# Side-chain recognition between a minibinder and ribosomal protein uL13

A surface that mixes exposed hydrocarbon with positive charge poses a double problem: a partner must shield the nonpolar groups from water while accommodating the charges beside them. Large ribosomal subunit protein uL13 from Gammaproteobacteria presents such a site, approached here by a 74-residue helical minibinder. All structures and outcomes below are computed predictions, plausible but untested by experiment.

Target sequence: MKTFMAKSHVIKKTWYIIDAKHKILGRLSTVISRYLIGKHKIEYAPHVDIGDYVIVLNAKEVSVSGHKRDDKIYYHHTGYIGGIKQLNFKRMINRYPEKVIEIAVKGMLPKGPLGRMMYCRLRVYSGNVHAHAAQEPQFIDIDC

Starting binder: DLLKELERRAREAESDEDFLDTAFEVLRNARAGKISPKESARVLERVIKEREPTIDPFYIFMAYWAYEQVKELQ

Structure prediction before any mutation:
């Protein structure tokens, strides 16, 4: 009996929690994307959707760098708009915490339907409360 | 020439989302080794400065963040 059902479509997907507090956005987004894509699994193949769910907590406490240089990044690259339209990372995070992480992760996912399916498994929360206790999510400790 | 095509698409993007998607496509291709990180950073900086008056500041901020990621590849 061929059991195509015993492979990817019956594999239970795991729910993970990542705390964004004090994490660097670039490295954080890379780790999140690896779990959403499924590159942490030995069954990984580029066209197969075997990735897991990722919950991100404390989105508003993410950093752009490890040395509190958040306000420098915008100044260097937008010199002539350094006036009224200057936005530093802290202001953008304070106003759009979930969106910043969601968009950074989306930019690291594949384009097309597969990437959209992976992106839909991302759940970002600005605080430390989420709605997924029934899924028994597992904490991931990452060094950012 | 992939980088020239991406540069053209960024200049001609009709929406904030399309502009940002194109900036991230430059980042993805630079990470994949398909285009030079050095030239990609030059192109991104140029198109971001050109579009800044017409693109929502949040999307400009995220495009600059993508540019910084490309620079880290050097």
């Amino acid at each position: 009996m061929k059991t195509f059902m015993a492979k990817s479509h019956v594999i239970k997907k795991t729910w993970y929690i990542i705390d964004a507090k004090h994490k660097i956005l670039g490295r954080l987004s890379t780790v999140i994307s690896r779990y959403l894509i499924g590159k942490h699994k030995i069954e990984y193949a580029p066209h197969v959707d075997i990735g897991d769910y990722v919950i991100v907590l404390n989105a508003k406490e993410v950093s752009v760098s490890g040395h509190k240089r958040d306000d420098k990044i915008y100044y260097h690259h937008t010199g002539y708009i350094g006036g009224i339209k200057q936005l530093n990372f802290k202001r953008m995070i304070n106003r759009y915490p979930e969106k910043v992480i969601e968009i950074a992760v989306k930019g690291m996912l594949p384009k097309g339907p597969l990437g959209r399916m992976m992106y839909c498994r991302l759940r970002v929360y600005s605080g430390n409360v989420h709605a997924h206790a029934a899924q028994e999510p597992q904490f991931i400790d990452i060094d950012c | 020439d992939l980088l020239k095509e991406l540069e053209r698409r960024a200049r001609e993007a009709e929406s904030d989302e399309d502009f940002l998607d194109t900036a991230f496509e430059v980042l993805r291709n630079a990470r994949a080794g398909k285009i030079s990180p050095k030239e990609s950073a030059r192109v991104l900086e140029r198109v971001i400065k050109e579009r800044e008056p017409t693109i929502d500041p949040f999307y400009i901020f995220m495009a600059y963040w993508a540019y910084e990621q490309v620079k880290e590849l050097q």

Each mutant is built on and compared with the baseline, the best design so far.

## Y64N

Binder Tyr64, in helix 4, rests against target His77. With asparagine in its place, the rank is essentially unchanged, and tyrosine stays. Asn64 only grazes target Ile81 and Ile84, suggesting that the ring contributes little.

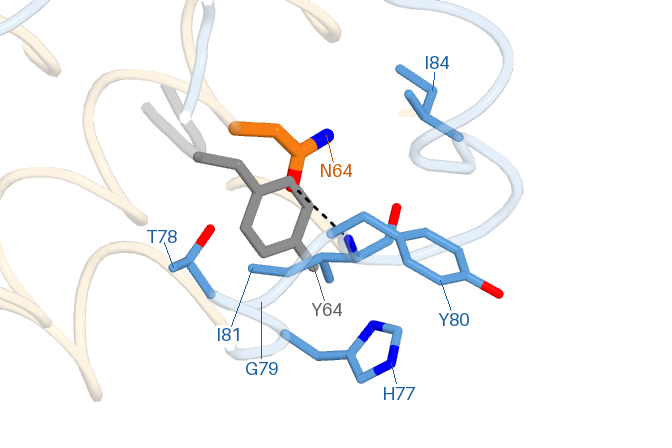
Y64N, with the old side chain gray, the new one orange, and target residues including His77, Ile81 and Ile84 blue. These views use one predicted model apiece and draw its polar contacts as dashes; the text follows the consensus of the predictions, so the two can differ.

## M62K

Lysine replaces binder Met62, which extends from helix 4 to target Val100, Ile103 and Ala104. This is predicted to weaken binding greatly, and no reliable bound arrangement emerges. The likely cost is stripping water from a charge to place it among nonpolar groups.

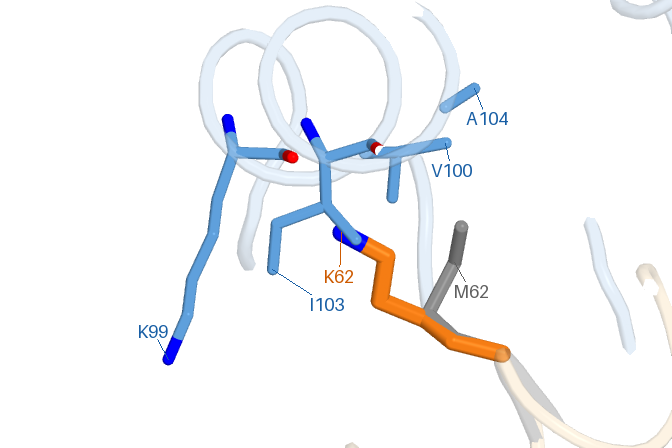
M62K overlaid on the baseline pose, with target Val100, Ile103 and Ala104.

## R28Y and Y59Q

Binder Arg28, in helix 2, hydrogen-bonds to the backbone of target Gly107 and lies against Lys111 despite their like charges; binder Tyr59 brushes target Lys99. Changed to tyrosine and glutamine respectively, they give a mutant that ranks far lower and cannot be placed with confidence. Loss of the arginine's hydrogen bond is a plausible cause, though the two effects cannot be separated.

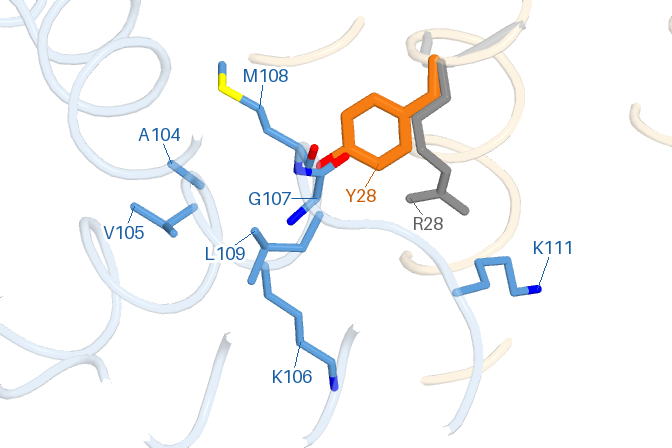
R28Y overlaid on the baseline pose, with target Gly107, Met108 and Lys111.

## K49S and W65F

Binder Lys49, in helix 3, grazes target His77 and becomes serine. Binder Trp65, in helix 4, covers target Leu25, Gly26, Ala104 and Met108 and becomes phenylalanine. The pair is predicted to strengthen binding greatly, and both enter the baseline.

Phe65 keeps the same partners, while Ser49 makes no lasting contact. The smaller ring may fit better, and removing a lysine may ease repulsion from a basic target, but neither substitution can be credited alone.

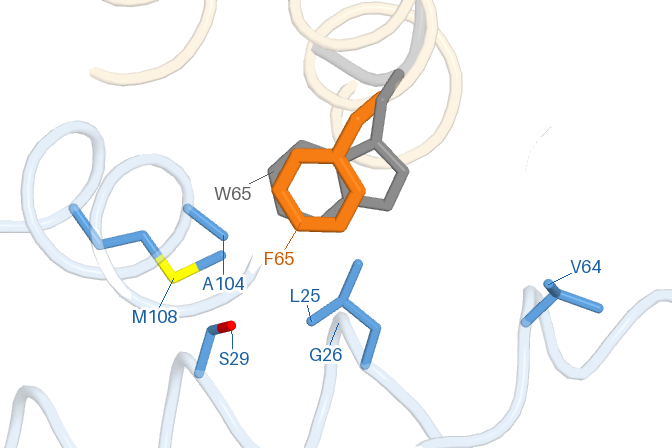
W65F beside target Leu25, Gly26, Ala104 and Met108.

## Q69K

Binder Gln69, in helix 4, lightly touches target Gly26 and Met108. Lysine here ranks lower, even though it packs against both and hydrogen-bonds to target Thr30 and the Gly26 backbone. Binder Arg28 also gains a hydrogen bond to the backbone of target Leu109. These added contacts do not explain the decline.

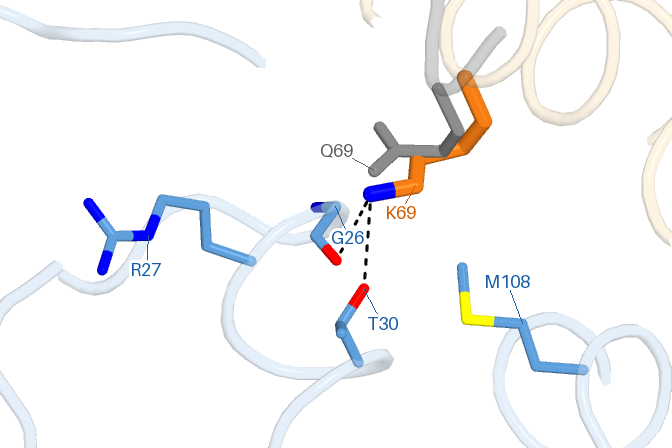
Q69K beside target Gly26, Thr30 and Met108.

## F24D

Aspartate replaces binder Phe24, whose ring reaches from helix 2 onto target Gly107. The substitution is computed to be strongly unfavorable, leaving the pose uncertain. Glycine exposes backbone that a flat ring can cover, a task probably ill suited to a short, charged group.

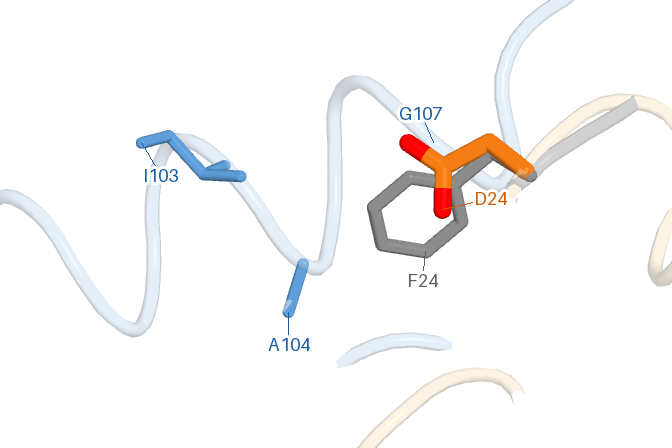
F24D overlaid on the baseline pose, with target Ile103, Ala104 and Gly107.

## Q69N

Binder Gln69, at the fringe of target Gly26 and Met108, is shortened to asparagine. The mutant is expected to be a weaker binder. The same faint contacts persist and offer no clear reason.

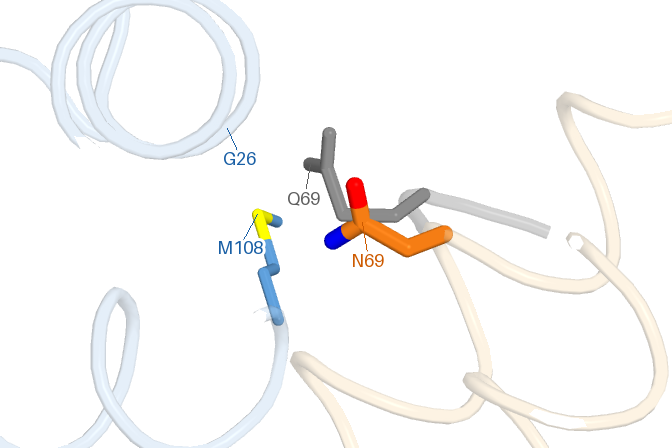
Q69N beside target Gly26 and Met108.

## E68R

Arginine reverses the charge of binder Glu68, a helix 4 residue lying against target Phe89 in this baseline. The mutant ranks far lower and yields no dependable complex. Glu68 has no salt bridge to lose, so broader repulsion from the basic surface may be responsible.

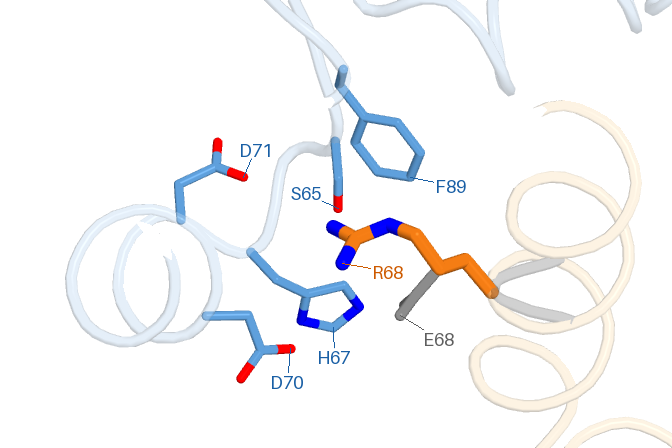
E68R overlaid on the baseline pose, with target His67, Asp70, Asp71 and Phe89.

## Q69W

Tryptophan replaces binder Gln69, which only skims target Gly26 and Met108. Binding is predicted to weaken sharply. The indole covers target Leu25, Gly26, Ala104 and Met108, but the pose shifts: binder Phe65 loses target Gly26 and Ala104 and meets target Val64 and Phe89. The two binder rings appear to compete for one patch.

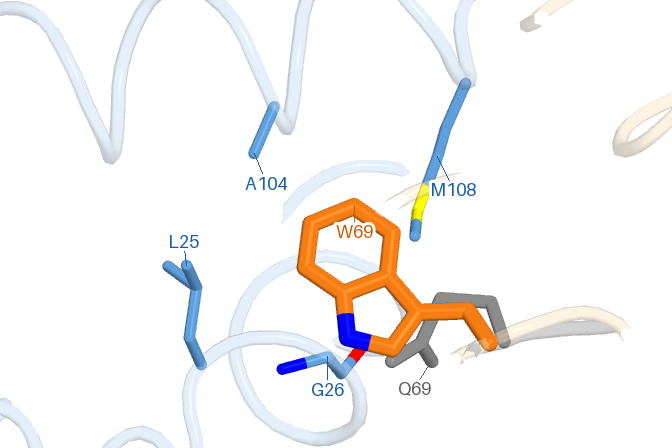
Q69W beside target Leu25, Gly26, Ala104 and Met108.

## F61L and E72Y

In helix 4, leucine replaces binder Phe61, which contacts target Asn88, Phe89, Met92 and Val100, and tyrosine replaces binder Glu72, which has no steady partner. The combination is computed to be unfavorable.

Leu61 no longer reaches target Val100, and Tyr72 merely brushes target Arg27. Binder Met62 also loses Val100, and binder Phe58 loses target Tyr96. The ring at 61 may support its neighbors' packing, although E72Y could share responsibility.

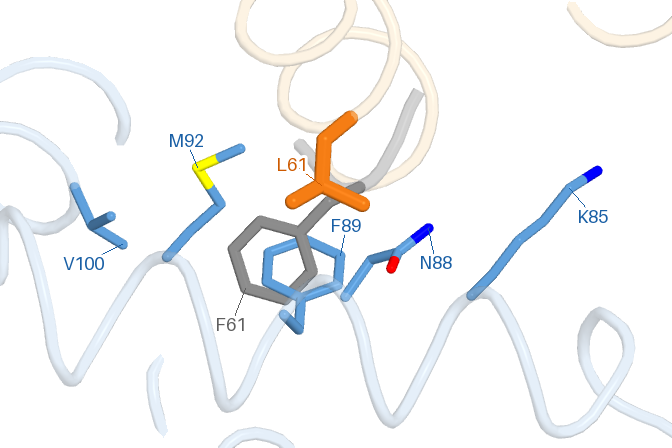
F61L beside target Asn88, Phe89, Met92 and Val100.

## F24N and F58L

Binder Phe24, over target Gly107, becomes asparagine. Binder Phe58, in helix 4, becomes leucine where it meets target Met92, Tyr96, Lys99, Val100 and Ile103. A much weaker binder is expected, and its placement is unresolved. Removing both rings probably sacrifices nonpolar contact, in unknown shares.

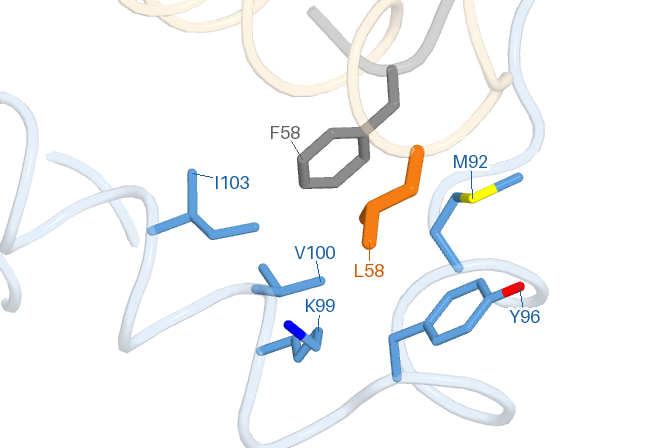
F58L beside target Met92, Tyr96, Lys99, Val100 and Ile103.

## F65M

Methionine replaces binder Phe65 over target Leu25, Gly26, Ala104 and Met108. The mutant ranks lower. Met65 retains these partners, but the binder shifts: its Leu27 meets target Met108, its Arg31 hydrogen-bonds to target Thr30, its Phe61 reaches target Tyr74, and its Phe58 leaves target Lys99. A compact, rigid ring may seat the helix better than a flexible chain.

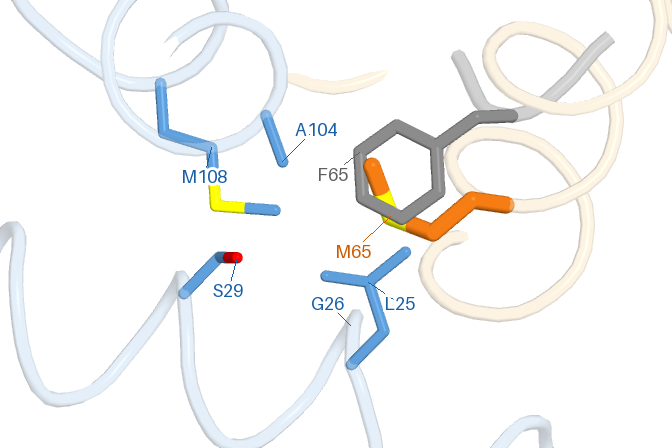
F65M beside target Leu25, Gly26, Ala104 and Met108.

## F24T and P57V

Threonine replaces binder Phe24 at target Gly107, and valine replaces binder Pro57, a helix 4 residue in glancing contact with target Met92. Together they are computed to be highly unfavorable, with no trustworthy pose. Valine's share is unknown, but the result matches the other mutants that trade Phe24 for a small polar residue.

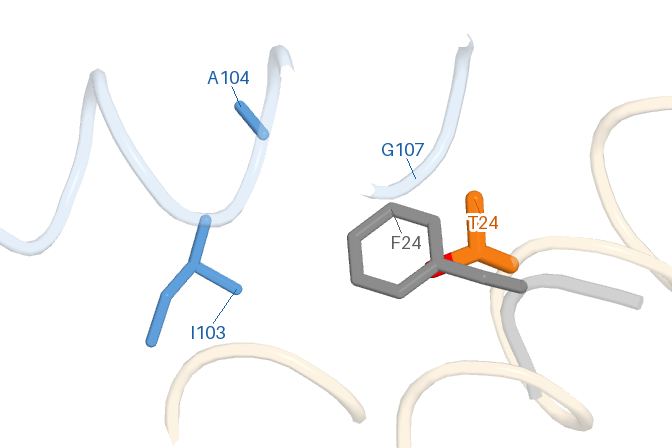
F24T beside target Ile103, Ala104 and Gly107.

## P57E

Binder Pro57, just touching target Met92, becomes glutamate. The mutant ranks far higher and becomes the baseline. Glu57 forms a salt bridge with target Arg91 and packs against Met92. It probably suits both aspects of the site, offering methylene groups to the methionine and a carboxylate to the arginine.

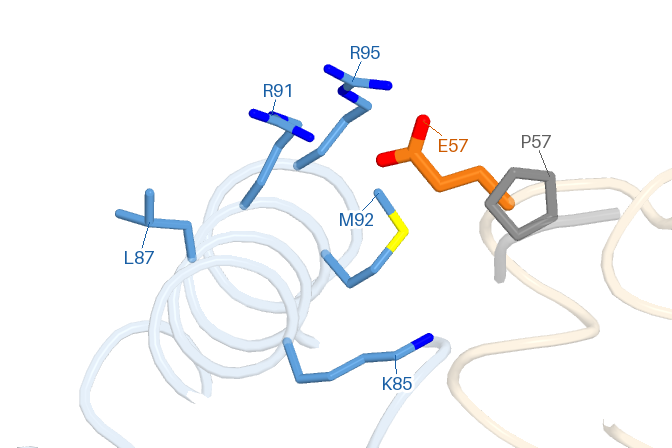
P57E beside target Arg91, Met92 and Arg95.

## F58E and E68T

Glutamate replaces binder Phe58 amid target Met92, Tyr96, Lys99, Val100 and Ile103, while threonine replaces binder Glu68, now grazing target Thr78. The pair is predicted to weaken binding severely, and no convincing complex results. Burying a carboxylate in a largely nonpolar patch is the likely penalty, though E68T may contribute.

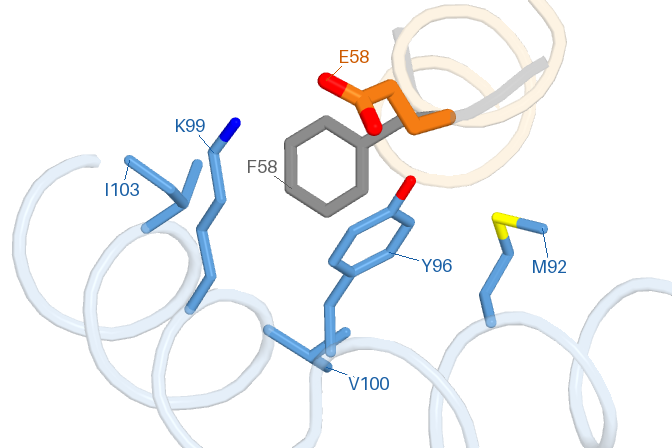
F58E overlaid on the baseline pose, with target Met92, Tyr96, Val100 and Ile103.

## Y64M and K71I

Binder Tyr64, now against target Lys85, becomes methionine. Binder Lys71, which hydrogen-bonds from helix 4 to the backbone of target His77, becomes isoleucine. This mutant ranks lower. Met64 contacts target Ile81 and Lys85, whereas Ile71 finds no stable partner. The lost hydrogen bond may matter more, since position 64 tolerates asparagine in the starting design, but neither substitution is isolated.

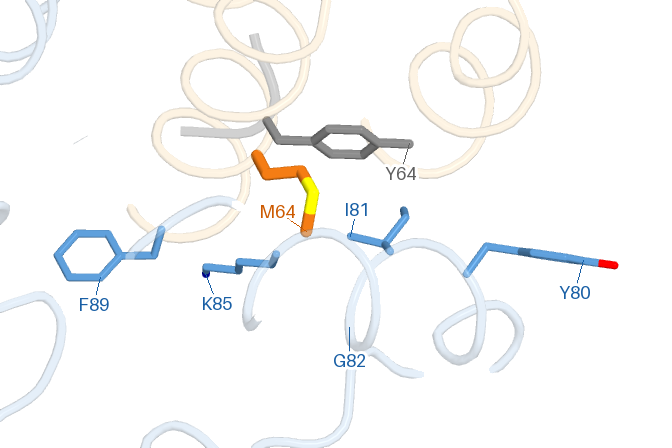
Y64M beside target Ile81, Lys85 and Phe89.

## What uL13 asks of a binder

The best design carries K49S, P57E and W65F. It ranks far above the start, with a confidently modelled interface.

Final binder: DLLKELERRAREAESDEDFLDTAFEVLRNARAGKISPKESARVLERVISEREPTIDEFYIFMAYFAYEQVKELQ

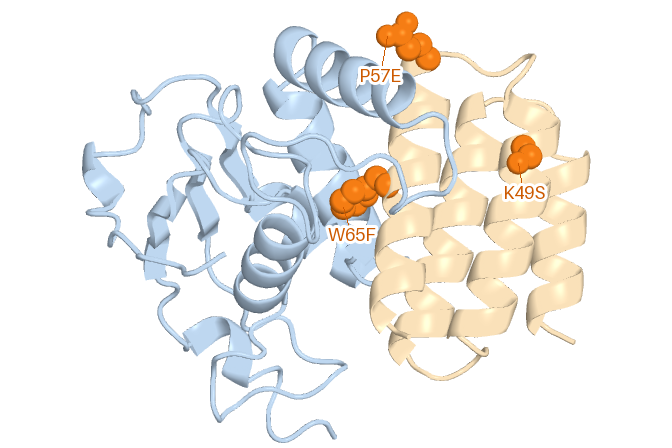
The final complex, with the target pale blue, the binder pale orange, and side chains that differ from the start as orange spheres.

The predictions favor a nonpolar face on binder helix 4: rings at 58 and 61 around target Met92 and Val100, methionine at 62, and phenylalanine at 65 over target Leu25 and Ala104. On helix 2, they favor a ring at 24 covering target Gly107 and, less certainly, arginine at 28 bonded to that glycine's backbone.

Around this core, they favor acidic binder residues facing basic target residues. Glu57 with target Arg91 is the clearest case; the modelled bridges from binder Glu25 and Glu52 to target Lys111 and Lys85, respectively, are not probed by substitution. Binder Glu68, Gln69 and probably Lys71 are best retained. The predictions disfavor charges within the nonpolar face, small polar residues at 24, arginine at 68, and a bulky ring at 69 that crowds Phe65.